# A nanobody against IMP dehydrogenase

The surface this nanobody covers on IMP dehydrogenase, from the Bacteroidota/Chlorobiota group, is a patchwork of helix, strand and loop, where leucines and valines lie among charged side chains. All structures and binding outcomes here are computer predictions, and none has been measured.

Target sequence: MTSRRARAGRRWRMSSIGALVKEHPLYTVSGSLTVLETARYMTEKNVGALPVVDANQLVGIFSERDMVTRVIAKGLDPKTLLTRDVMTTRLVVAQMDESLDDCLLKMQQAHCRHMPVVKGEHLVGFVSLRDLLQLDITAKDESLEYLHSYIYTVPPGMAKRYETH

Starting nanobody: QVQLVESGGGLVQAEGSLRLSCLVSGDISDFLAMGWYRQAPGKQREFVARIDSDGNTLYADSVRGRFTISKDNSKKTLYLQMGSLQPEDTAVYYCRLVDTKVYWGQGTQVTVSS

Computed backbone of the complex, before any changes:
């Protein structure tokens, strides 16, 4: 008993994070930018966090949380402070062939809201916990729609033929 | 006002080691980041390493595995242990402290002969 919607639910659990990130632009900044320059770029791209890349190497993440906790709350001047000074450098990353479910679990366990996606050592994507949770909710809603459709589309004369608990 | 004084530079043969020190005239327990930059003749100042208040370290790719940054809060000192030195490591090394302001030291010369 397989259906397109049941397979959609299974496809979510079997899908790779790499397929997801290919559909989204990857925005990065250099650690040598000032915090103000980085904040302007985050605003322009409408993102809450960015991977920090120097010499084609992922070196950190800078987020709105870093801005609040490490810059504003400390009274530092974002016009002269470097992004590298205040970025998060202990990173949890995903390889692009990891499943969406494994990535979601990894983010939960690490208490991180954003995660870089790499192929080997090369940055190829960047995902948020919100993005993964929204996809997970959508897949579950599709499974519920399938079950609802299956229940109500059984022909009347067949509804009781082989019912069991 | 916070002052930073570097020491420990000098002439060393390739594959040798040096330990740089940066003495801070103030308390370093609440800094956001302390680090090292270097400038070779005719080049721009470049990042070497940094350590934050939680002890998290970051290294430039060119020095990772060879250099170690550390600090001693009781001695108010930042260290850079440099191993496996090569001629391309020749530069003036500056310490940088980020606290309520950004502070730089005067620099110390490191020269690595082949």
């Amino acid at each position: 008993m397989t259906s397109r919607r049941a397979r959609a639910g299974r496809r979510w659990r079997m899908s790779s994070i790499g397929a997801l990130v290919k559909e989204h632009p990857l925005y990065t900044v250099s650690g040598s930018l000032t915090v103000l320059e980085t904040a302007r770029y985050m605003t322009e791209k409408n993102v809450g966090a960015l991977p920090v890349v120097d010499a084609n190497q992922l070196v950190g993440i800078f987020s709105e949380r870093d801005m609040v906790t490490r810059v504003i709350a400390k009274g530092l001047d974002p016009k002269t402070l470097l992004t590298r000074d205040v970025m998060t450098t202990r990173l949890v990353v995903a390889q692009m062939d990891e499943s969406l479910d494994d990535c979601l679990l990894k983010m939960q366990q690490a208490h991180c809201r954003h995660m870089p996606v790499v192929k080997g050592e090369h940055l190829v994507g960047f995902v948020s916990l919100r993005d993964l949770l929204q996809l997970d909710i959508t897949a579950k809603d599709e499974s519920l729609e399938y079950l609802h459709s299956y229940i109500y589309t059984v022909p009347p004369g067949m509804a009781k033929r082989y019912e069991t608990h | 006002q916070v002052q930073l004084v570097e020491s420990g530079g000098g002439l060393v043969q390739a594959e040798g080691s040096l330990r740089l020190s940066c003495l801070v005239s103030g308390d370093i327990s609440d800094f956001l980041a302390m680090g090292w930059y270097r400038q070779a003749p005719g080049k721009q100042r470049e990042f070497v390493a940094r350590i934050d208040s939680d002890g998290n370290t970051l290294y430039a790719d060119s020095v990772r595995g060879r250099f170690t940054i550390s600090k001693d809060n009781s001695k108010k000192t930042l260290y850079l242990q440099m191993g496996s030195l090569q001629p391309e490591d020749t530069a003036v090394y500056y310490c940088r402290l980020v606290d309520t302001k950004v502070y730089w030291g005067q620099g110390t010369q490191v020269t690595v002969s082949s």

Numbering runs sequentially along each chain, without an antibody scheme. In the starting model, the binder's CDR1 meets target Lys74 and Asp85, its framework meets Arg84, and CDR2 touches Val59. CDR3 lies against target Leu76, Leu81 and Leu82 and forms a salt bridge with Asp85. Every mutation below is in the binder.

## Leu58 to His

With Leu58 changed to His, the mutant is predicted to underperform the starting design. The CDR2 leucine packs against target Val59, whereas the histidine mutant cannot be placed reliably on the target. A rigid, polar ring may suit that hydrophobic neighbor poorly.

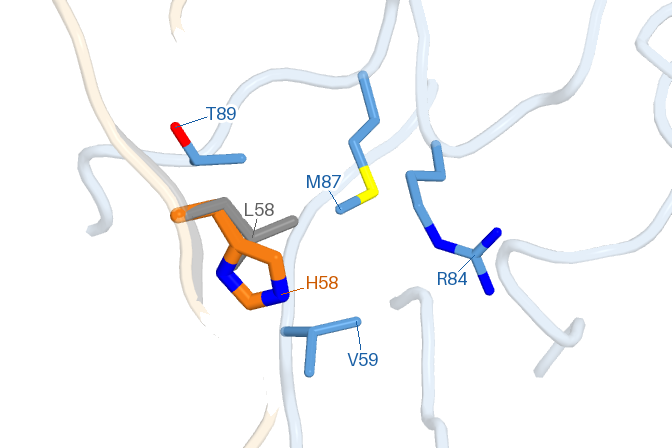
Leu58 to His, overlaid on the earlier pose near target Val59 and Arg84, with the old side chain gray, the new one orange and target residues blue. Throughout, dashed lines are the polar contacts of just the one model drawn; the description keeps to bonds found in a majority of the models.

## Asp99 to Asn

Changing Asp99 to Asn leaves predicted binding about where it was. Both side chains only graze target Leu76, so the negative charge at this CDR3 position seems to matter little.

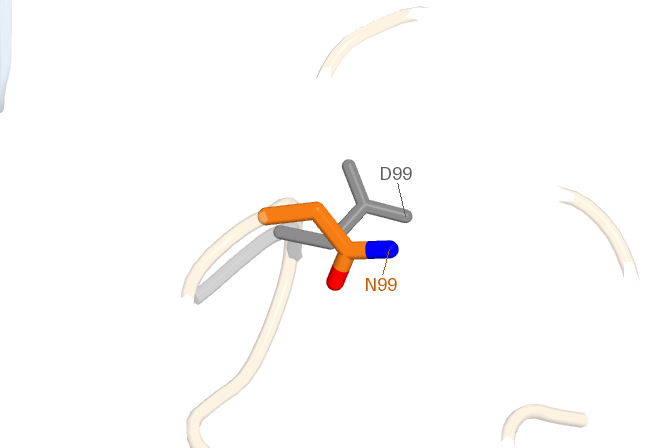
Asp99 to Asn, with no target residue near enough to be drawn.

## Leu58 to Tyr

Leu58 to Tyr makes the binder far less sticky in the model. The packing on target Val59 gives way to an uncertain pose. Tyrosine is larger than histidine and fares worse, which suggests limited room.

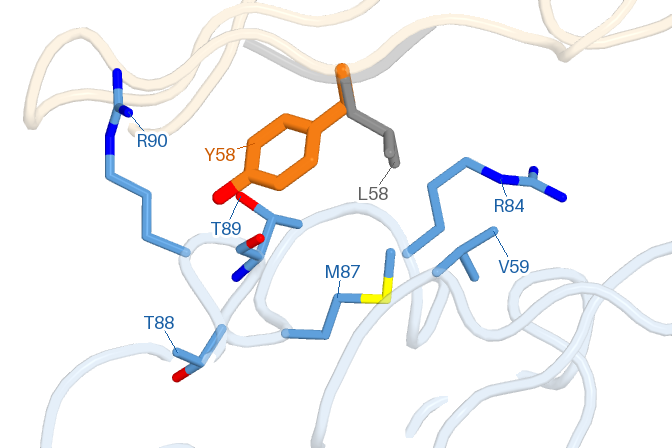
Leu58 to Tyr, overlaid on the earlier pose near target Val59, Arg84 and Met87.

## Arg96 to Gln

The Arg96 to Gln mutant is predicted to fall far behind the starting design. This CDR3 arginine both packs on target Leu82 and pairs with Asp85. Glutamine is shorter and neutral, so it cannot form that salt bridge, and no dependable pose emerges.

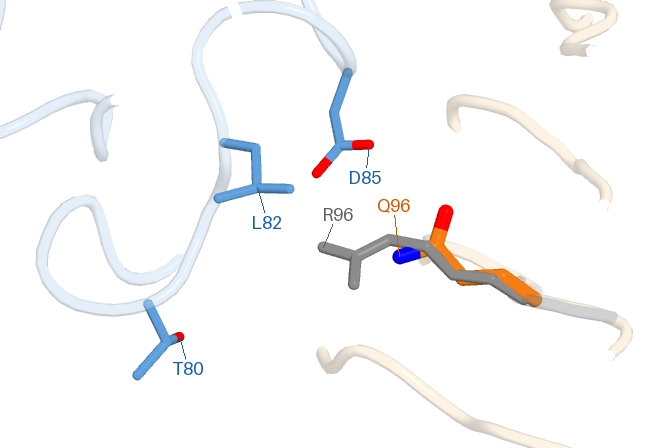
Arg96 to Gln, overlaid on the earlier pose near target Leu82 and Asp85.

## Thr100 to Ile

Thr100 to Ile shifts predicted binding unfavorably. The CDR3 threonine only brushes target Leu76, yet the mutant's placement becomes uncertain. So faint a contact does not explain the loss.

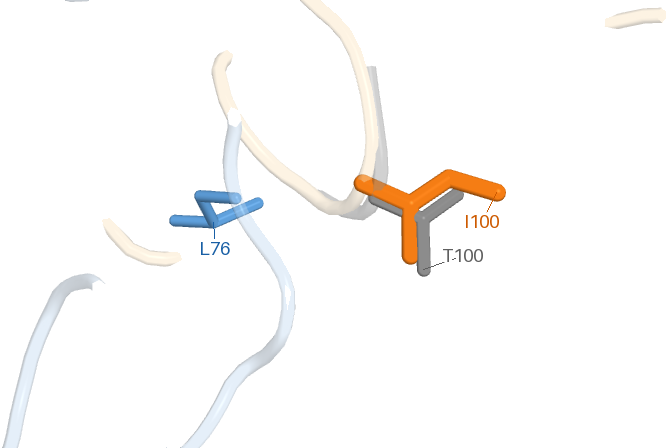
Thr100 to Ile beside target Leu76.

## Leu58 to Ser

Leu58 to Ser leaves the modelled binder about as sticky as before. Serine gives up target Val59 and finds no lasting partner. Elsewhere, binder Arg50 gains a hydrogen bond to the target's Arg84 backbone, Arg64 gains one to Gln57, and Asp61 packs on Ala55. These may offset the loss, and a small residue appears easier to accommodate than a ring. Leucine stays.

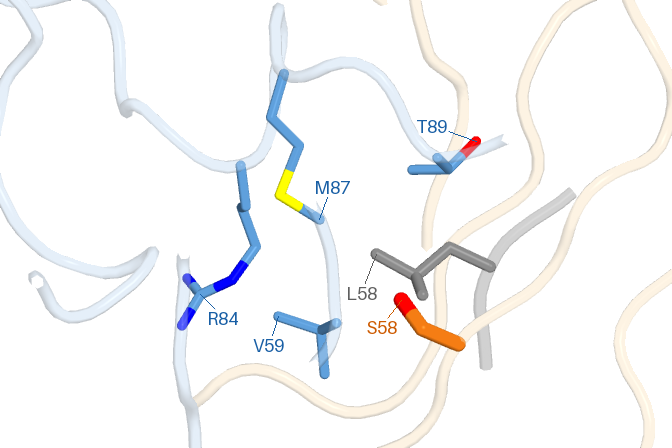
Leu58 to Ser near target Val59, Arg84 and Met87.

## Leu32 to Val

With Leu32 changed to Val, the mutant is predicted to outperform the starting design. In CDR1, leucine packs on target Lys74, while valine reaches both Lys74 and Val86. Binder Arg50 also gains hydrogen bonds to target Thr89 and the Arg84 backbone. The shorter hydrophobic side chain may let the surfaces settle closer, and this becomes the best design so far.

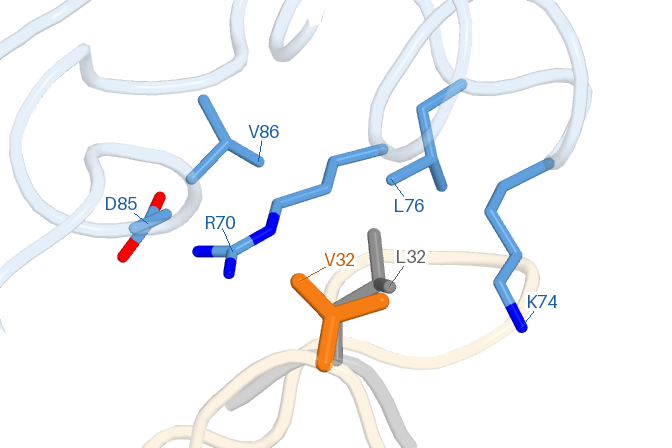
Leu32 to Val among target Lys74, Asp85 and Val86.

## Val32 to Tyr

Placed in the best design so far, Val32 to Tyr moves predicted binding the unfavorable way. Valine's contacts with target Lys74 and Val86 disappear, and tyrosine makes no stable replacement. The series of valine, leucine and tyrosine suggests a preference for compact side chains.

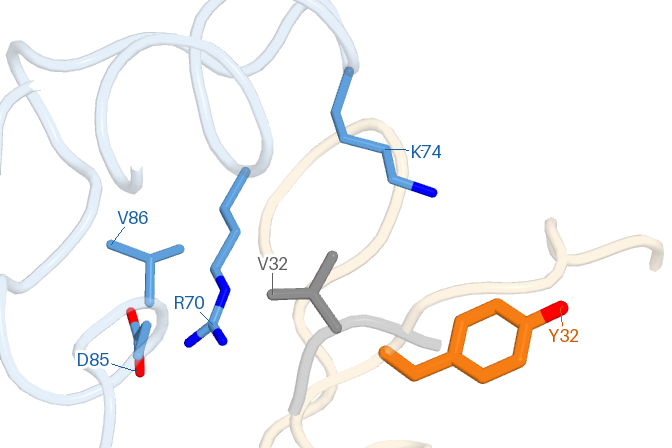
Val32 to Tyr near target Lys74 and Val86.

## Arg50 to Lys

Arg50 to Lys renders the binder stickier in the model and is carried forward. In CDR2, lysine keeps the hydrogen bond to the target's Arg84 backbone but drops the one to Thr89, and binder Val32 loses its packing on Lys74. A slimmer donor may approach the backbone more easily, though the contacts alone do not account for the gain.

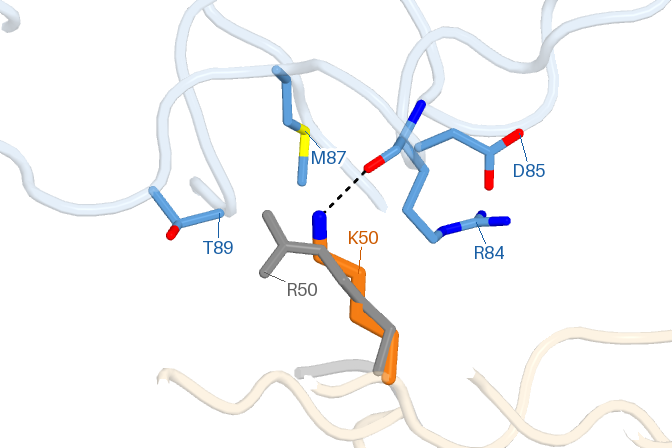
Arg50 to Lys near target Arg84 and Thr89.

## Asp99 to Tyr

The Asp99 to Tyr mutant is predicted to surpass the best design so far, and takes its place. Like aspartate, tyrosine only grazes target Leu76, while binder Ala33 stops packing on Asp85. These contacts leave the improvement unexplained. Removing the charge is probably not enough, since asparagine made no clear difference.

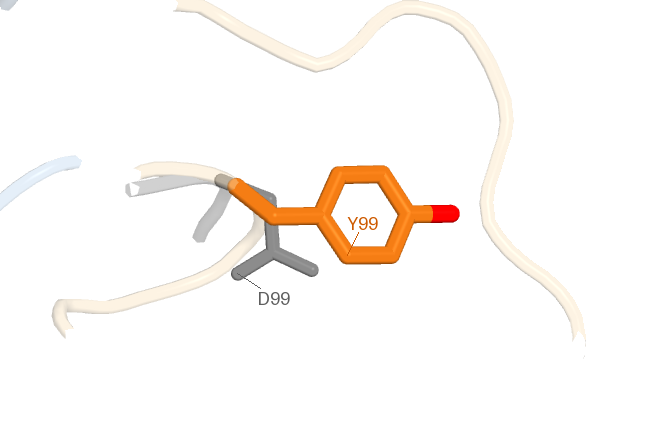
Asp99 to Tyr, with no target residue close enough to appear.

## Asn56 to Ser

Asn56 to Ser has little effect on predicted binding and is not kept. The CDR2 asparagine packs on target Arg90, and serine does the same while adding a hydrogen bond. Binder Asp54 gains a salt bridge and a backbone hydrogen bond to Arg90, and Lys50 packs on Arg84. Such polar contacts may merely replace interactions with water.

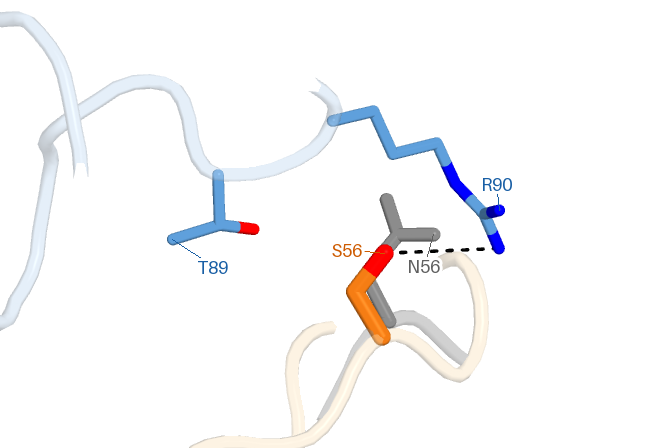
Asn56 to Ser beside target Thr89 and Arg90.

## Arg96 to Lys

Arg96 to Lys makes the modelled binder less sticky. Lysine preserves the salt bridge with target Asp85 but not the packing on Leu82. Binder Tyr37 loses its hydrogen bond to Arg84, although Val32 regains Lys74. Arginine's broad, flat end seems to offer something that charge alone does not.

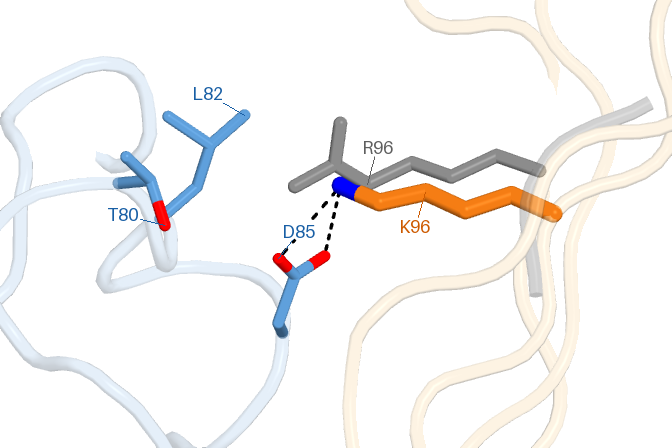
Arg96 to Lys near target Leu82 and Asp85.

## Lys50 to Asn

With Lys50 changed to Asn, the mutant is predicted to trail the best design so far. The hydrogen bond to the target's Arg84 backbone fades to a slight touch on Arg84 and Asp85. New packing by binder Ala33, Tyr37 and Val98 does not compensate. Asparagine is probably too short to reach where lysine and arginine do.

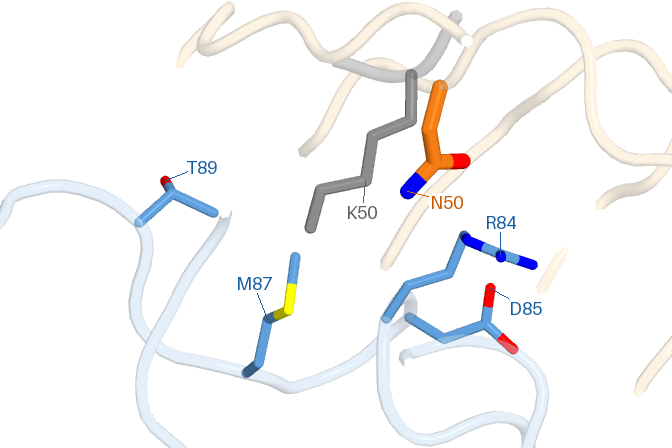
Lys50 to Asn near target Arg84 and Asp85.

## Asn56 to Gln

Asn56 to Gln leaves computed binding essentially unchanged, so asparagine stays. The longer amide still packs on target Arg90, while binder Asp54 gains a salt bridge to it and Lys50 packs on Arg84. The position appears to accept polar side chains of several lengths.

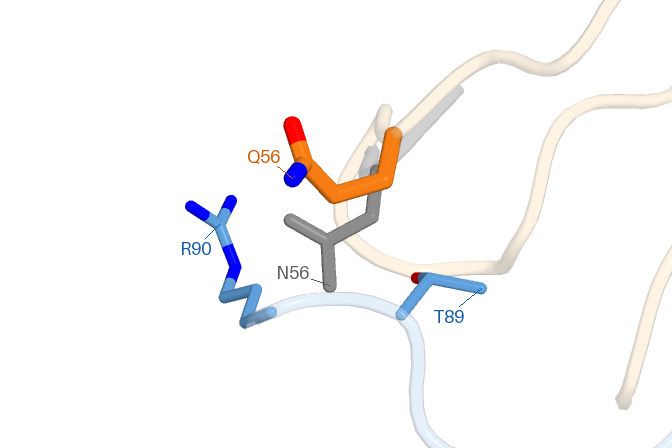
Asn56 to Gln beside target Thr89 and Arg90.

## Arg96 to His

Arg96 to His leaves the binder much less sticky in the model. Histidine, short and mostly neutral, rests on target Asp85 without the salt bridge or the Leu82 contact. Binder Tyr37 and Leu58 both let go of Arg84. CDR1 gains contacts with target Arg70 and Lys74, apparently a poor exchange.

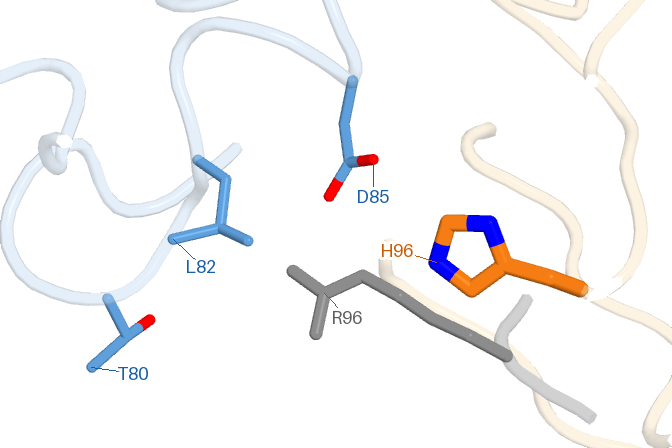
Arg96 to His near target Leu82 and Asp85.

## Asn56 to Gly

The Asn56 to Gly mutant is predicted to do far worse than the best design so far. Packing on target Arg90 dwindles to a faint touch there and on Thr89. Binder Leu58 loses Arg84 and Arg96 loses Leu82, despite new contacts from Val32, Lys50 and Asp52. Since serine and glutamine are tolerated, the cause may be the missing side chain or a more flexible loop.

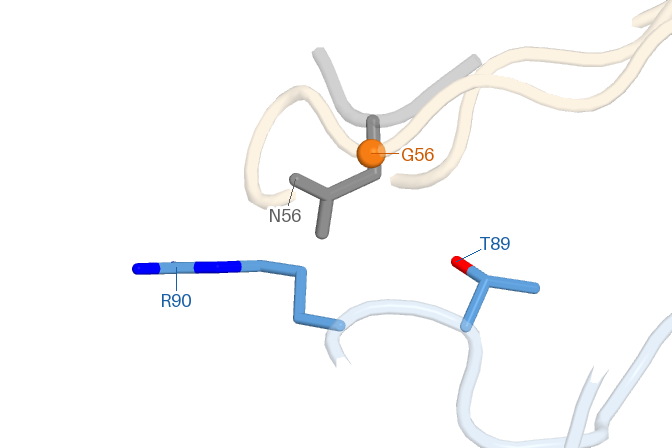
Asn56 to Gly beside target Thr89 and Arg90.

## Leu58 to Lys

Leu58 to Lys shifts predicted binding sharply downward. Leucine by now packs on both target Val59 and Arg84, whereas the lysine mutant has no reliable pose. Its long side chain may crowd the site as the rings seem to, and its charge may be repelled by Arg84.

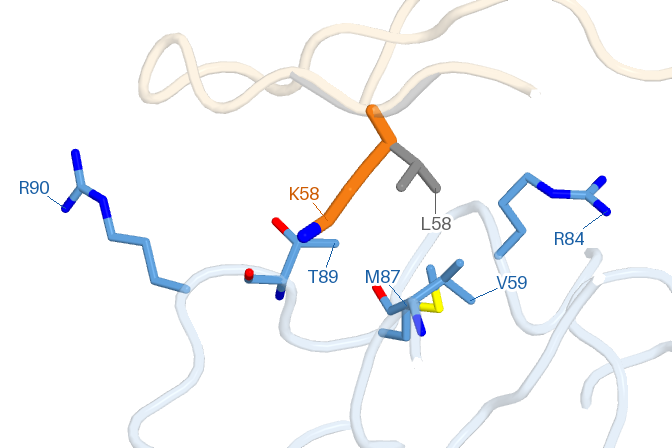
Leu58 to Lys, overlaid on the earlier pose near target Val59, Arg84 and Arg90.

## Arg96 to Tyr

Arg96 to Tyr lowers the binder's predicted stickiness. Tyrosine packs on target Asp85 and hydrogen-bonds to it, but lacks the salt bridge and the Leu82 contact. Binder Tyr37 loses its bond to Arg84 and Val98 leaves Leu81 and Asp85, while CDR1 gains Arg70 and Lys74. Keeping a polar link to Asp85 may explain why tyrosine, like lysine, costs less than histidine or glutamine.

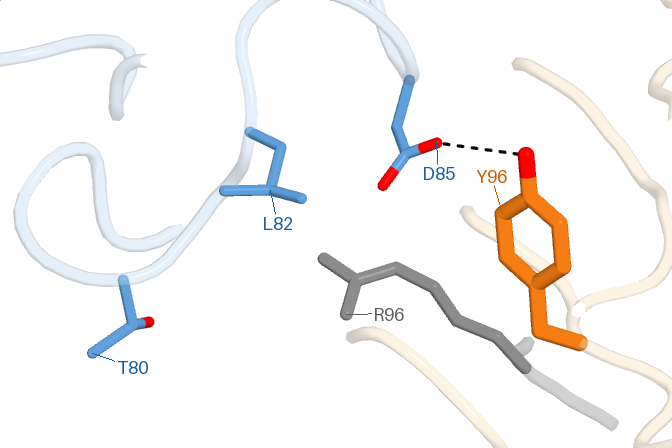
Arg96 to Tyr near target Leu82 and Asp85.

## What the target wants

The best design overall combines Leu32 to Val, Arg50 to Lys and Asp99 to Tyr. It is predicted to bind far better than the start, with moderate confidence in the modelled interface.

Final nanobody: QVQLVESGGGLVQAEGSLRLSCLVSGDISDFVAMGWYRQAPGKQREFVAKIDSDGNTLYADSVRGRFTISKDNSKKTLYLQMGSLQPEDTAVYYCRLVYTKVYWGQGTQVTVSS

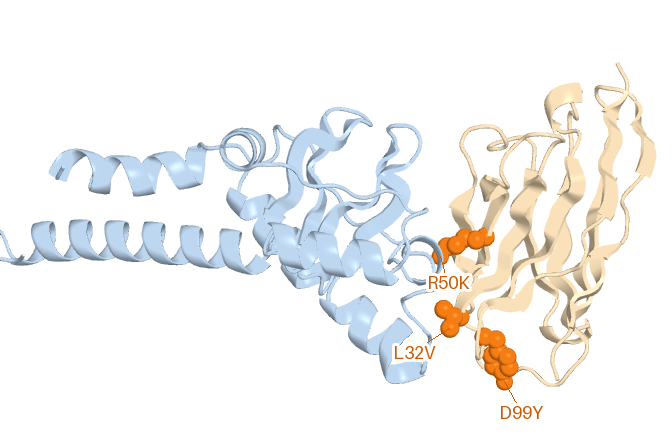
The final complex, with the target pale blue, the binder pale orange and the changed side chains as orange spheres.

The predictions favor an interface centered on target Arg84 and Asp85. Binder position 96 does best as arginine, which pairs with Asp85 and packs on Leu82, while Val98 covers Leu81 and Asp85. Target Arg84 is held by binder Tyr37, Phe47, Leu58 and a long hydrogen-bond donor at position 50, preferably lysine. Around this center, binder Asp30 pairs with target Lys74, and Arg64 bonds to Gln57.

The models also favor compact valine at binder position 32, a polar side chain at 56 against target Arg90, and leucine or serine at 58. Tyrosine is preferred at 99, for reasons the contacts do not reveal. They disfavor every tested replacement of Arg96, rings or lysine at 58, tyrosine at 32, asparagine at 50, glycine at 56 and isoleucine at 100.